A minibinder against a GNAT family acetyltransferase

The site on this GNAT family acetyltransferase from Gammaproteobacteria combines an exposed β-strand with a neighbouring helix. A binder there has to satisfy backbone hydrogen-bonding groups while fitting a surface where greasy and charged side chains lie close together. All structures and effects on binding described here were computed, and none was measured.

Target sequence: MSYIISQSSEKECRLLAELRVVAMQESLEALGRFDPVRARERFLSGFDAATTWTVKVEQELIGFYTYEPKIDHIWIGHLYIHPNYQSTGLGGKLLTELMLRAKQAGFPIRLGALKGSRSNEFYIKHGFKLTHEEEWDNYYEYKNC

Starting binder, 68 residues: MEIELILLIFDDDEVIRLYITDGNIVIMVNGKVLIPLPIKLEKGESDEEIYKKVLEEVRKERRKEWRQ

Predicted structure:
């Protein structure tokens, strides 16, 4: 099975918003915070195709992430995989690739994970370290220098 | 020199990267560059069309290695 990763287009914005809703539903429901209308609106308002990369299988959108260079770090604003493709190892492959890109650029990576989600253990397993917590999210950094 | 990633493909245990550098196409498979690059990107090609071309070139290179 081949996964194709490429930069997003502006026209894909609504499809990505729907994928995010599907990918986050279980975690947000567990916190009592699942609101798909609000989630779509917040995603659409912040969308930037230039930093967004899509993951497809046989032309079907199944995931996406953002890779956002900042002055002194790389920010990963999203990393979502459709529930039907979780547990395939794809998330680990994507994260490893992003870590390689950041290493080549000489920057640490920073990202956040919803409290109580499986993403927390996922990032810790890959060598990310907790930097701080906020009301709904934990924040992590990976230093490669 | 500016290198821009165009396409990333996970194909089983292989990671295939397609870059543009100063108008030239570079294909890298598991960190190893395939040279020369016989791929031409046409204006308006979909990601699927580009992906098929890339896989075709990777398979050709693998067949050459088999002759060794």
């Amino acid at each position: 099975m081949s996964y194709i990763i490429s930069q997003s287009s502006e026209k894909e914005c609504r499809l990505l918003a729907e994928l995010r809703v599907v990918a986050m539903q279980e975690s947000l429901e567990a916190l009592g915070r699942f609101d798909p209308v609000r989630a779509r609106e917040r995603f659409l308002s912040g969308f930037d195709a230039a930093t967004t990369w899509t993951v497809k299988v046989e032309q079907e959108l199944i995931g996406f992430y953002t890779y956002e260079p900042k002055i002194d770090h790389i920010w990963i604003g999203h990393l979502y995989i459709h529930p039907n493709y979780q547990s395939t190892g794809l998330g680990g492959k994507l994260l490893t690739e992003l870590m390689l890109r950041a290493k080549q650029a000489g920057f640490p990576i920073r990202l956040g994970a919803l409290k109580g989600s499986r993403s927390n253990e996922f990032y810790i397993k890959h060598g990310f370290k907790l930097t701080h917590e906020e009301e709904w999210d934990n924040y992590y950094e990976y230093k490669n220098c | 020199m500016e290198i821009e990633l165009i396409l990333l493909i996970f194909d089983d245990d292989e990671v295939i990267r397609l870059y543009i550098t100063d108008g030239n196409i570079v294909i890298m498979v598991n960190g190893k560059v395939l040279i020369p690059l016989p791929i031409k990107l046409e204006k308006g090609e979909s990601d699927e069309e580009i992906y098929k071309k890339v896989l075709e070139e990777v398979r050709k290179e693998r067949r050459k290695e088999w002759r060794q």

In the starting model, the binder's first strand paired with the target's, through backbone hydrogen bonds from L8 to target I5 and from F10 to target Y3. The F10 side chain lay among target Y3, I5, L90, K93 and L94. The binder's second strand reached target E97, and its helix met target S2, I4, S6 and Q59. Every swap below was in the binder, and each mutant was built on and compared with the best design so far.

The mutant L7R/D12E changed a first-strand leucine that rested against target I4 and a loop aspartate with a backbone hydrogen bond to target K93. Its predicted effect on binding was a reduction, and it was dropped. The model could not place this binder reliably. A charge beside the hydrophobic I4 may have been costly, though the two swaps were not separated.

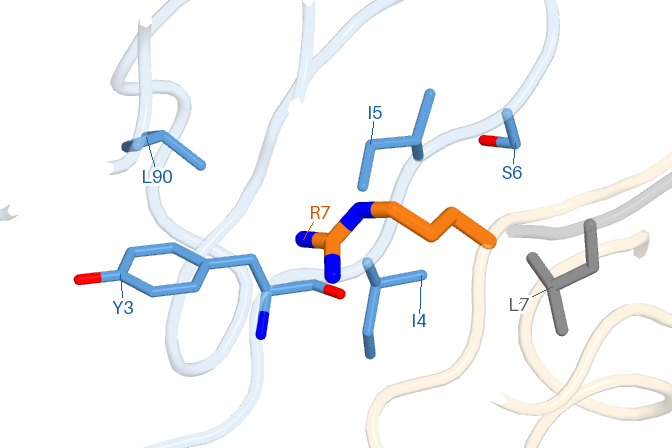
L7R near target I4, I5 and S6, laid onto the earlier pose, with the old side chain gray, the new one orange and target residues blue. Dashes in these pictures mark polar contacts in a single prediction; some don't hold up in repeat predictions, and the text doesn't count them.

L8V/D12G changed the same loop residue along with L8, which paired with target I5 and leaned against I5 and E97. The model suggested higher affinity than before, and both swaps were kept. V8 and G12 preserved their predecessors' contacts. Binder L5 gained contact with target R101, I9 with target I4 and R17 with target E97, while L7 eased off target I4 and Y51 lost its hydrogen bond to target S2. Valine favors strands and glycine eases tight turns, so either could have helped.

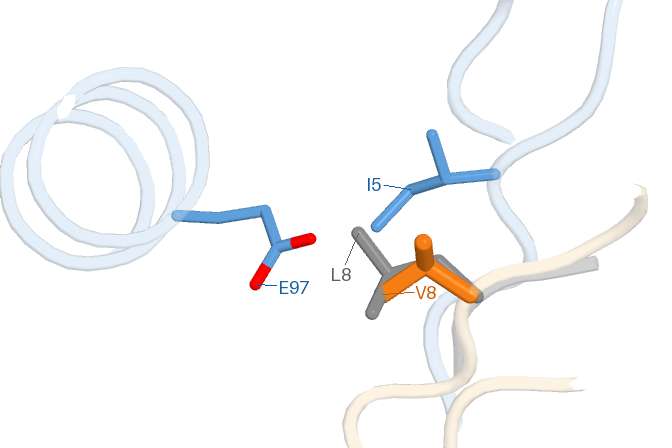
L8V beside target I5 and E97.

L7N/R17F/E48Y/L55G replaced L7, now only grazing target I4, I5 and S6; R17, salt-bridged to target E97; E48, hydrogen-bonded to target Q59; and L55, which brushed target S2. The set was predicted to weaken binding greatly and was discarded. No dependable arrangement of the complex emerged. Phenylalanine cannot supply a polar partner for E97, and glycine tends to destabilize a helix, so there were several plausible causes.

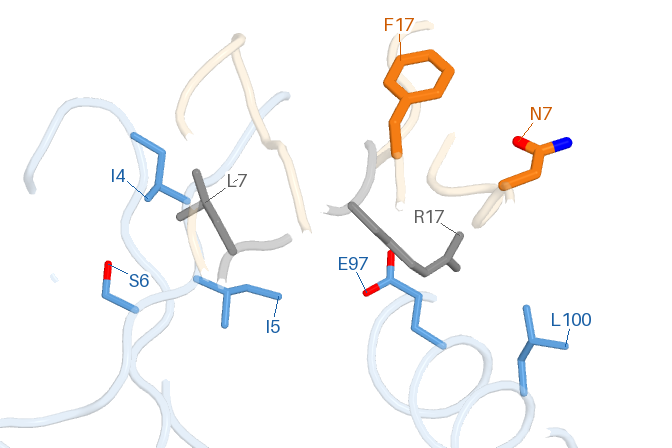
R17F and L7N with target I4, I5, S6, E97 and L100.

L7N/V8Y/I9L altered three consecutive strand residues: the loosely engaged L7, V8 against target I5 and E97, and I9 against target I4. With these in the sequence, expected affinity was far lower, and the mutant was set aside. Its position on the target was uncertain. Removing two β-branched residues and adding an asparagine probably made a poorer pairing strand, and tyrosine may have been too bulky.

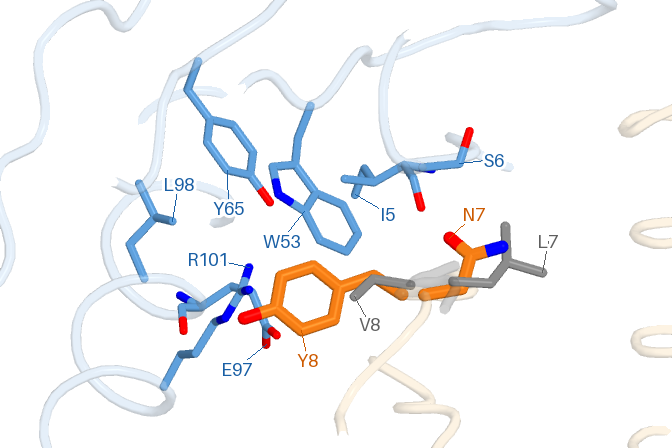
V8Y and L7N laid onto the earlier pose, near target I5, S6, Y65 and E97.

D11P/R17F removed the aspartate hydrogen-bonded to target S2 and the arginine paired with target E97. This binder was predicted to hold the target far less avidly and was not kept. The model found no convincing placement. Both polar side chains were gone, and proline could also have distorted the end of the strand.

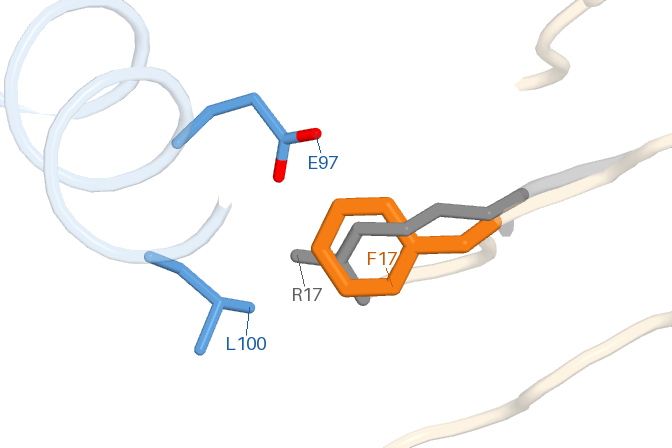
R17F laid onto the earlier pose beside target E97 and L100.

L7M alone replaced the leucine that skimmed target I4, I5 and S6. The model said it strengthened the interface, and it was carried forward. M7 settled against target I4, and binder Y51 regained its hydrogen bond and packing with target S2, although I9 drew back from target I4 and E48 lost its hydrogen bond to target Q59. The flexible, unbranched methionine probably reached I4 more easily while keeping the contact hydrophobic.

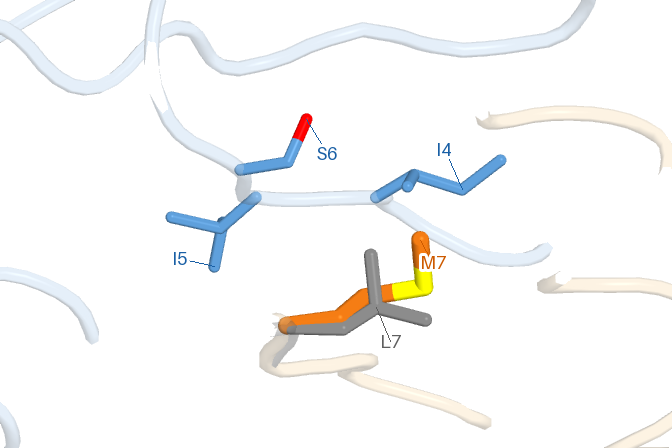
L7M beside target I4, I5 and S6.

L5K/I6L/V8P/Y51I changed L5, which lay against target W53 and R101; I6, in slight contact with target I5, S6 and W53; the strand-pairing V8; and Y51, which engaged target S2 and I4. The computed effect was a large reduction in binding, so none was retained. The complex could not be modelled with confidence. Proline lacks the backbone NH used in strand pairing, making V8P a natural suspect, but lysine near target R101 and loss of the tyrosine hydroxyl could also have hurt.

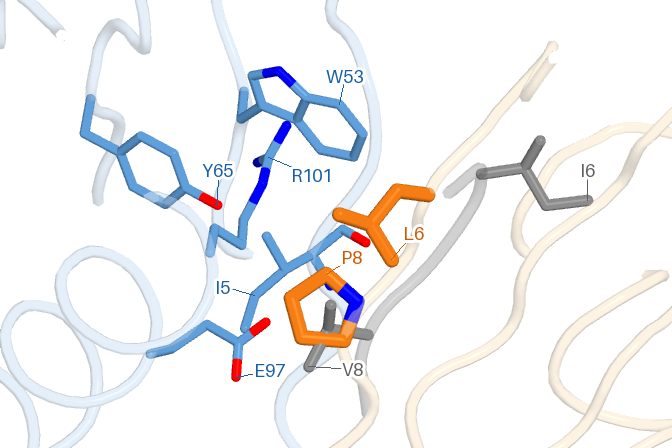
V8P and I6L laid onto the earlier pose, near target I5, W53, E97 and R101.

D11H replaced the aspartate hydrogen-bonded to target S2. The model suggested that affinity stayed about where it was, and D11 remained. Histidine made a hydrogen bond to S2 as well, implying that this contact did not need a negative charge.

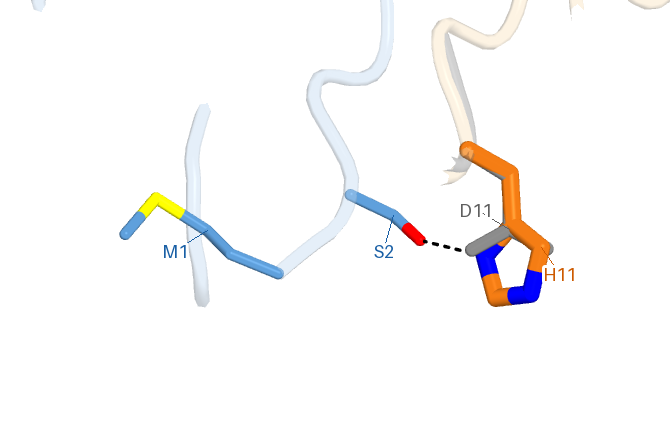
D11H beside target M1 and S2.

M7Y/V8W/I9M/D47K changed M7 against target I4, V8 against target I5 and E97, I9 at the fringe of target S2 and Y3, and D47, hydrogen-bonded to target S6. The combination was predicted to weaken binding severely and was dropped. No trustworthy binding mode was found. Two large rings may have crowded the paired strands, and K47 would have brought a positive charge near target K56.

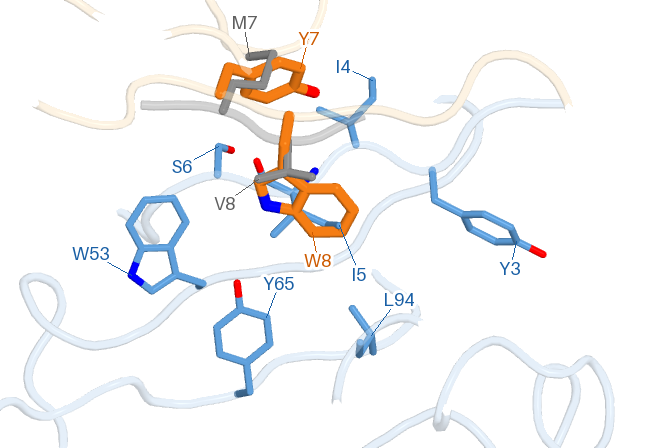
V8W and M7Y laid onto the earlier pose, near target I4, I5, W53 and L94.

V8F/E48Q changed the strand-pairing valine and a helix glutamate then only loosely touching target I4 and Q59. Once both were in place, predicted affinity was lower, and the best design so far stood. F8 kept the valine's contacts and also reached target Y65 and L94, while Q48 lay against target Q59. Binder M7 picked up target S6, and D47 formed a salt bridge with target K56. These added contacts did not explain the decline; the ring may have fitted with some strain, but E48Q could also have contributed.

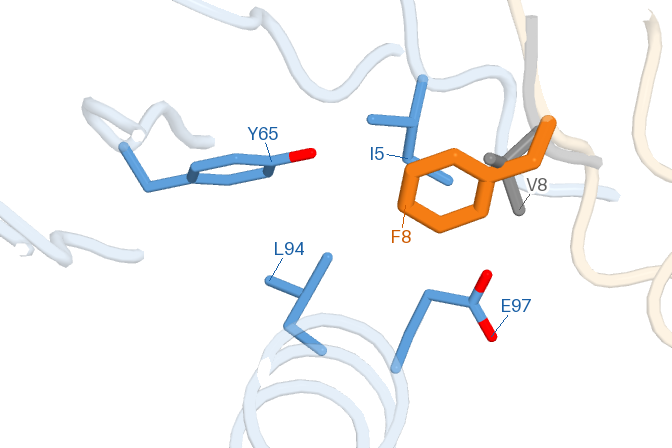
V8F among target I5, Y65, L94 and E97.

D11E lengthened the acidic side chain that hydrogen-bonded to target S2. The binder was expected to bind about as before, and the swap was not adopted. E11 kept the bond, as histidine had, suggesting that this position tolerated polar side chains of different sizes.

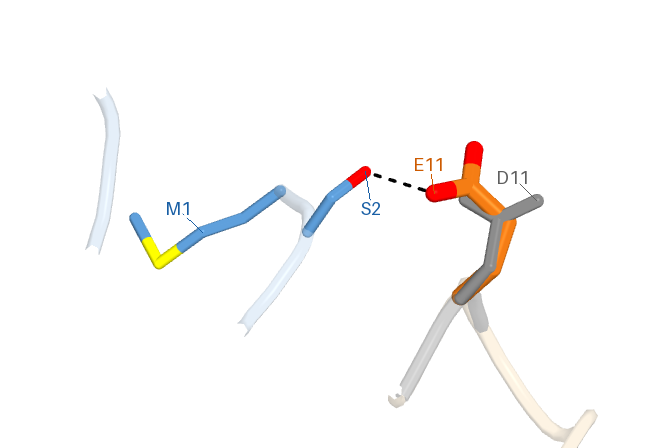
D11E beside target M1 and S2.

R17H/N30I/R62K replaced the arginine salt-bridged to target E97 and two residues with no lasting target contact. The model said the interface grew stronger, and all three were kept. H17 hydrogen-bonded to E97 and rested against it, binder D47 gained a salt bridge to target K56, and I30 and K62 stayed clear of the target. Histidine offers a ring together with a hydrogen-bond donor, which the phenylalanine tried earlier lacked. That may suit E97, though the gain could not be assigned to one swap.

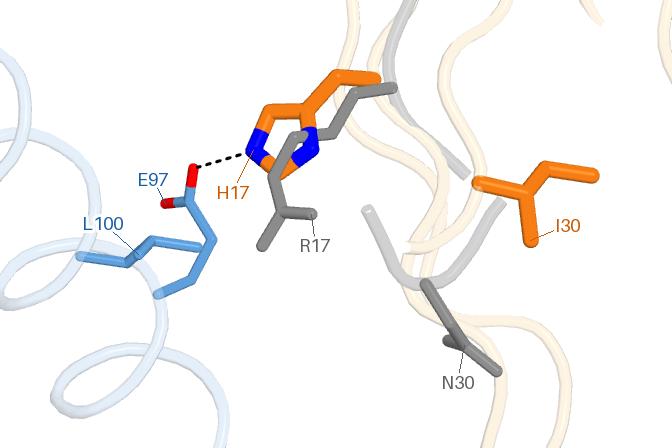
R17H and N30I, with target E97 and L100.

I9F enlarged a strand residue that only brushed target S2 and Y3. Judged against the best design so far, its predicted effect was a reduction in binding, and I9 stayed. F9 and binder D47 both came against target I4, while M7 left I4 for target S6. The ring seems to have displaced methionine from a contact that methionine made better.

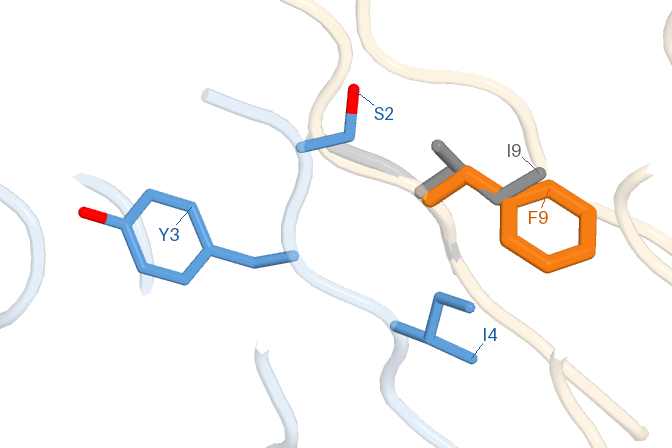
I9F beside target S2, Y3 and I4.

M1S changed the binder's first residue, which had no steady contact with the target. The model suggested essentially unchanged affinity, and the swap was left out. Serine also stayed off the target, as might be expected of a loose terminus. Binder H17 lost its packing against target E97 without evident cost.

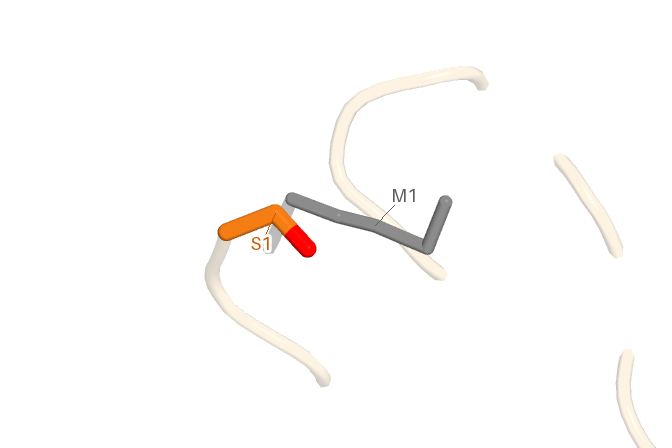
M1S in the binder, with no target residue close enough to be drawn.

E4R/P36V/K43P/L55I changed E4, which grazed target Q7, and three residues then outside the interface. The set was predicted to strengthen binding and was carried forward. None of the new residues touched the target consistently, so contacts did not account for the gain. Valine in place of proline in the fourth strand, or proline in a loop, may have steadied the binder's fold.

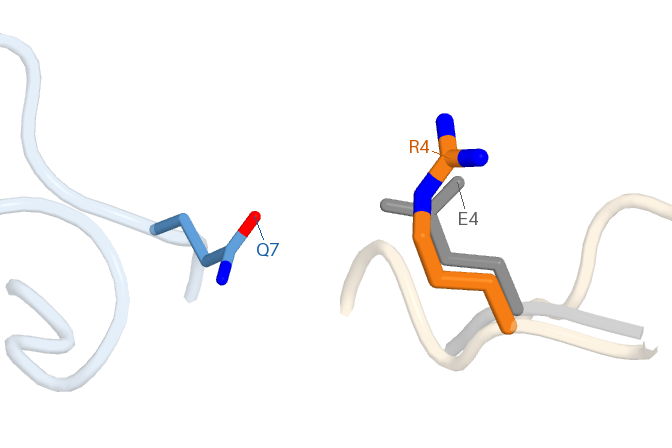
E4R near target Q7.

E14D/V15T/E56A changed V15, in marginal contact with target E97, and two glutamates away from the target. With these swaps, expected affinity was about the same, and they were not retained. T15 still only grazed E97, and D14 and A56 made no steady contact, consistent with these positions being peripheral.

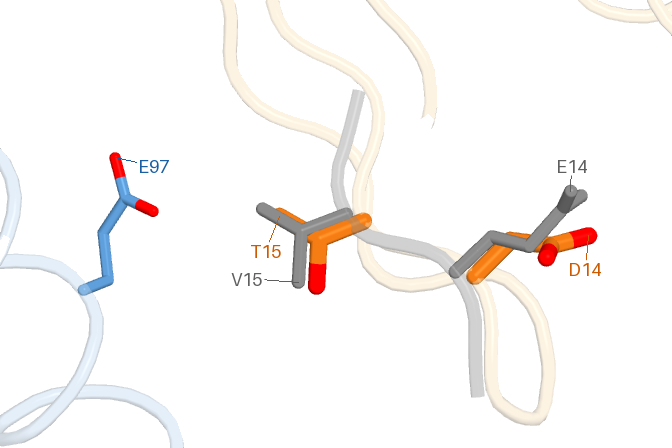
V15T and E14D, with target E97.

I35P replaced a fourth-strand isoleucine that had no regular target contact. The binder was predicted to hold the target less avidly, and the swap was dropped. P35 made no contact either, but the salt bridge from binder D47 to target K56 disappeared. Proline may have disturbed the binder's sheet and, through it, the helix.

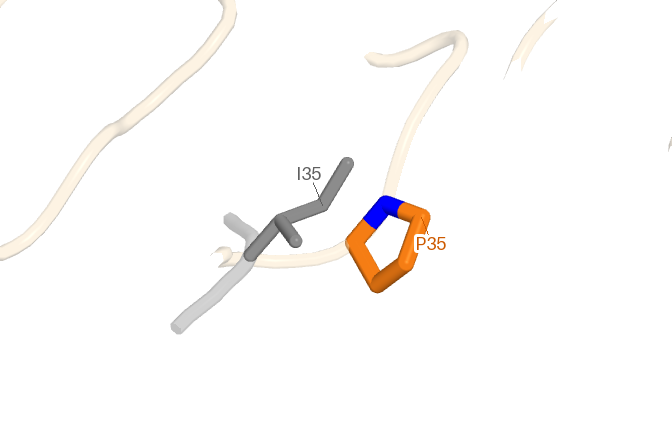
I35P, with the old binder laid onto the new pose and no target residue close enough to be drawn.

The best design overall carried E4R/L7M/L8V/D12G/R17H/N30I/P36V/K43P/L55I/R62K. It was predicted to bind far better than the start, with a confidently modelled interface.

Final sequence: MEIRLIMVIFDGDEVIHLYITDGNIVIMVIGKVLIVLPIKLEPGESDEEIYKKVIEEVRKEKRKEWRQ

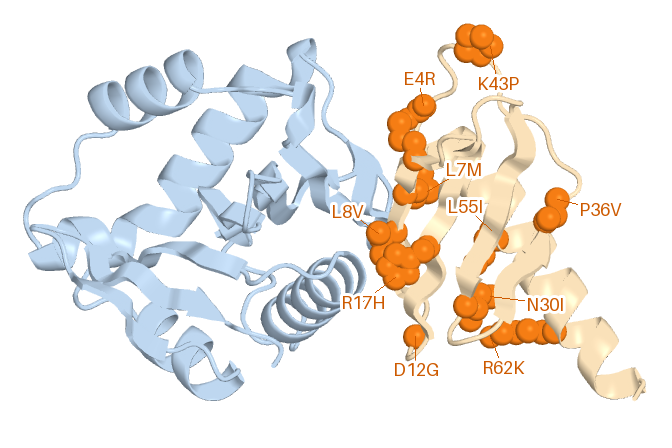
The final complex, with the target pale blue, the binder pale orange and side chains that differ from the start as orange spheres.

For this target, the predictions favored a binder strand paired through positions 8 and 10 with target I5 and Y3. They favored a compact aliphatic side chain such as valine at 8, methionine at 7 against target I4, and isoleucine over phenylalanine at 9. F10 lay among target Y3, I5, L90, K93, L94 and E97, though it was never varied, and L5 covered target W53 and R101.

Around that hydrophobic centre, the predictions favored polar partners: aspartate, glutamate or histidine at 11 for target S2, and a donor such as histidine at 17 for target E97. G12 kept a backbone hydrogen bond to target K93. From the binder's helix, D47 engaged target S6 and K56, E48 met target Q59, and Y51 met target S2 and I4.

The predictions disfavored mutants with proline introduced into a strand, aromatic rings at binder positions 7 to 9, arginine or asparagine at 7, or phenylalanine at 17. Of these, only I9F and I35P were tested alone, so the other cautions rest on combinations of swaps.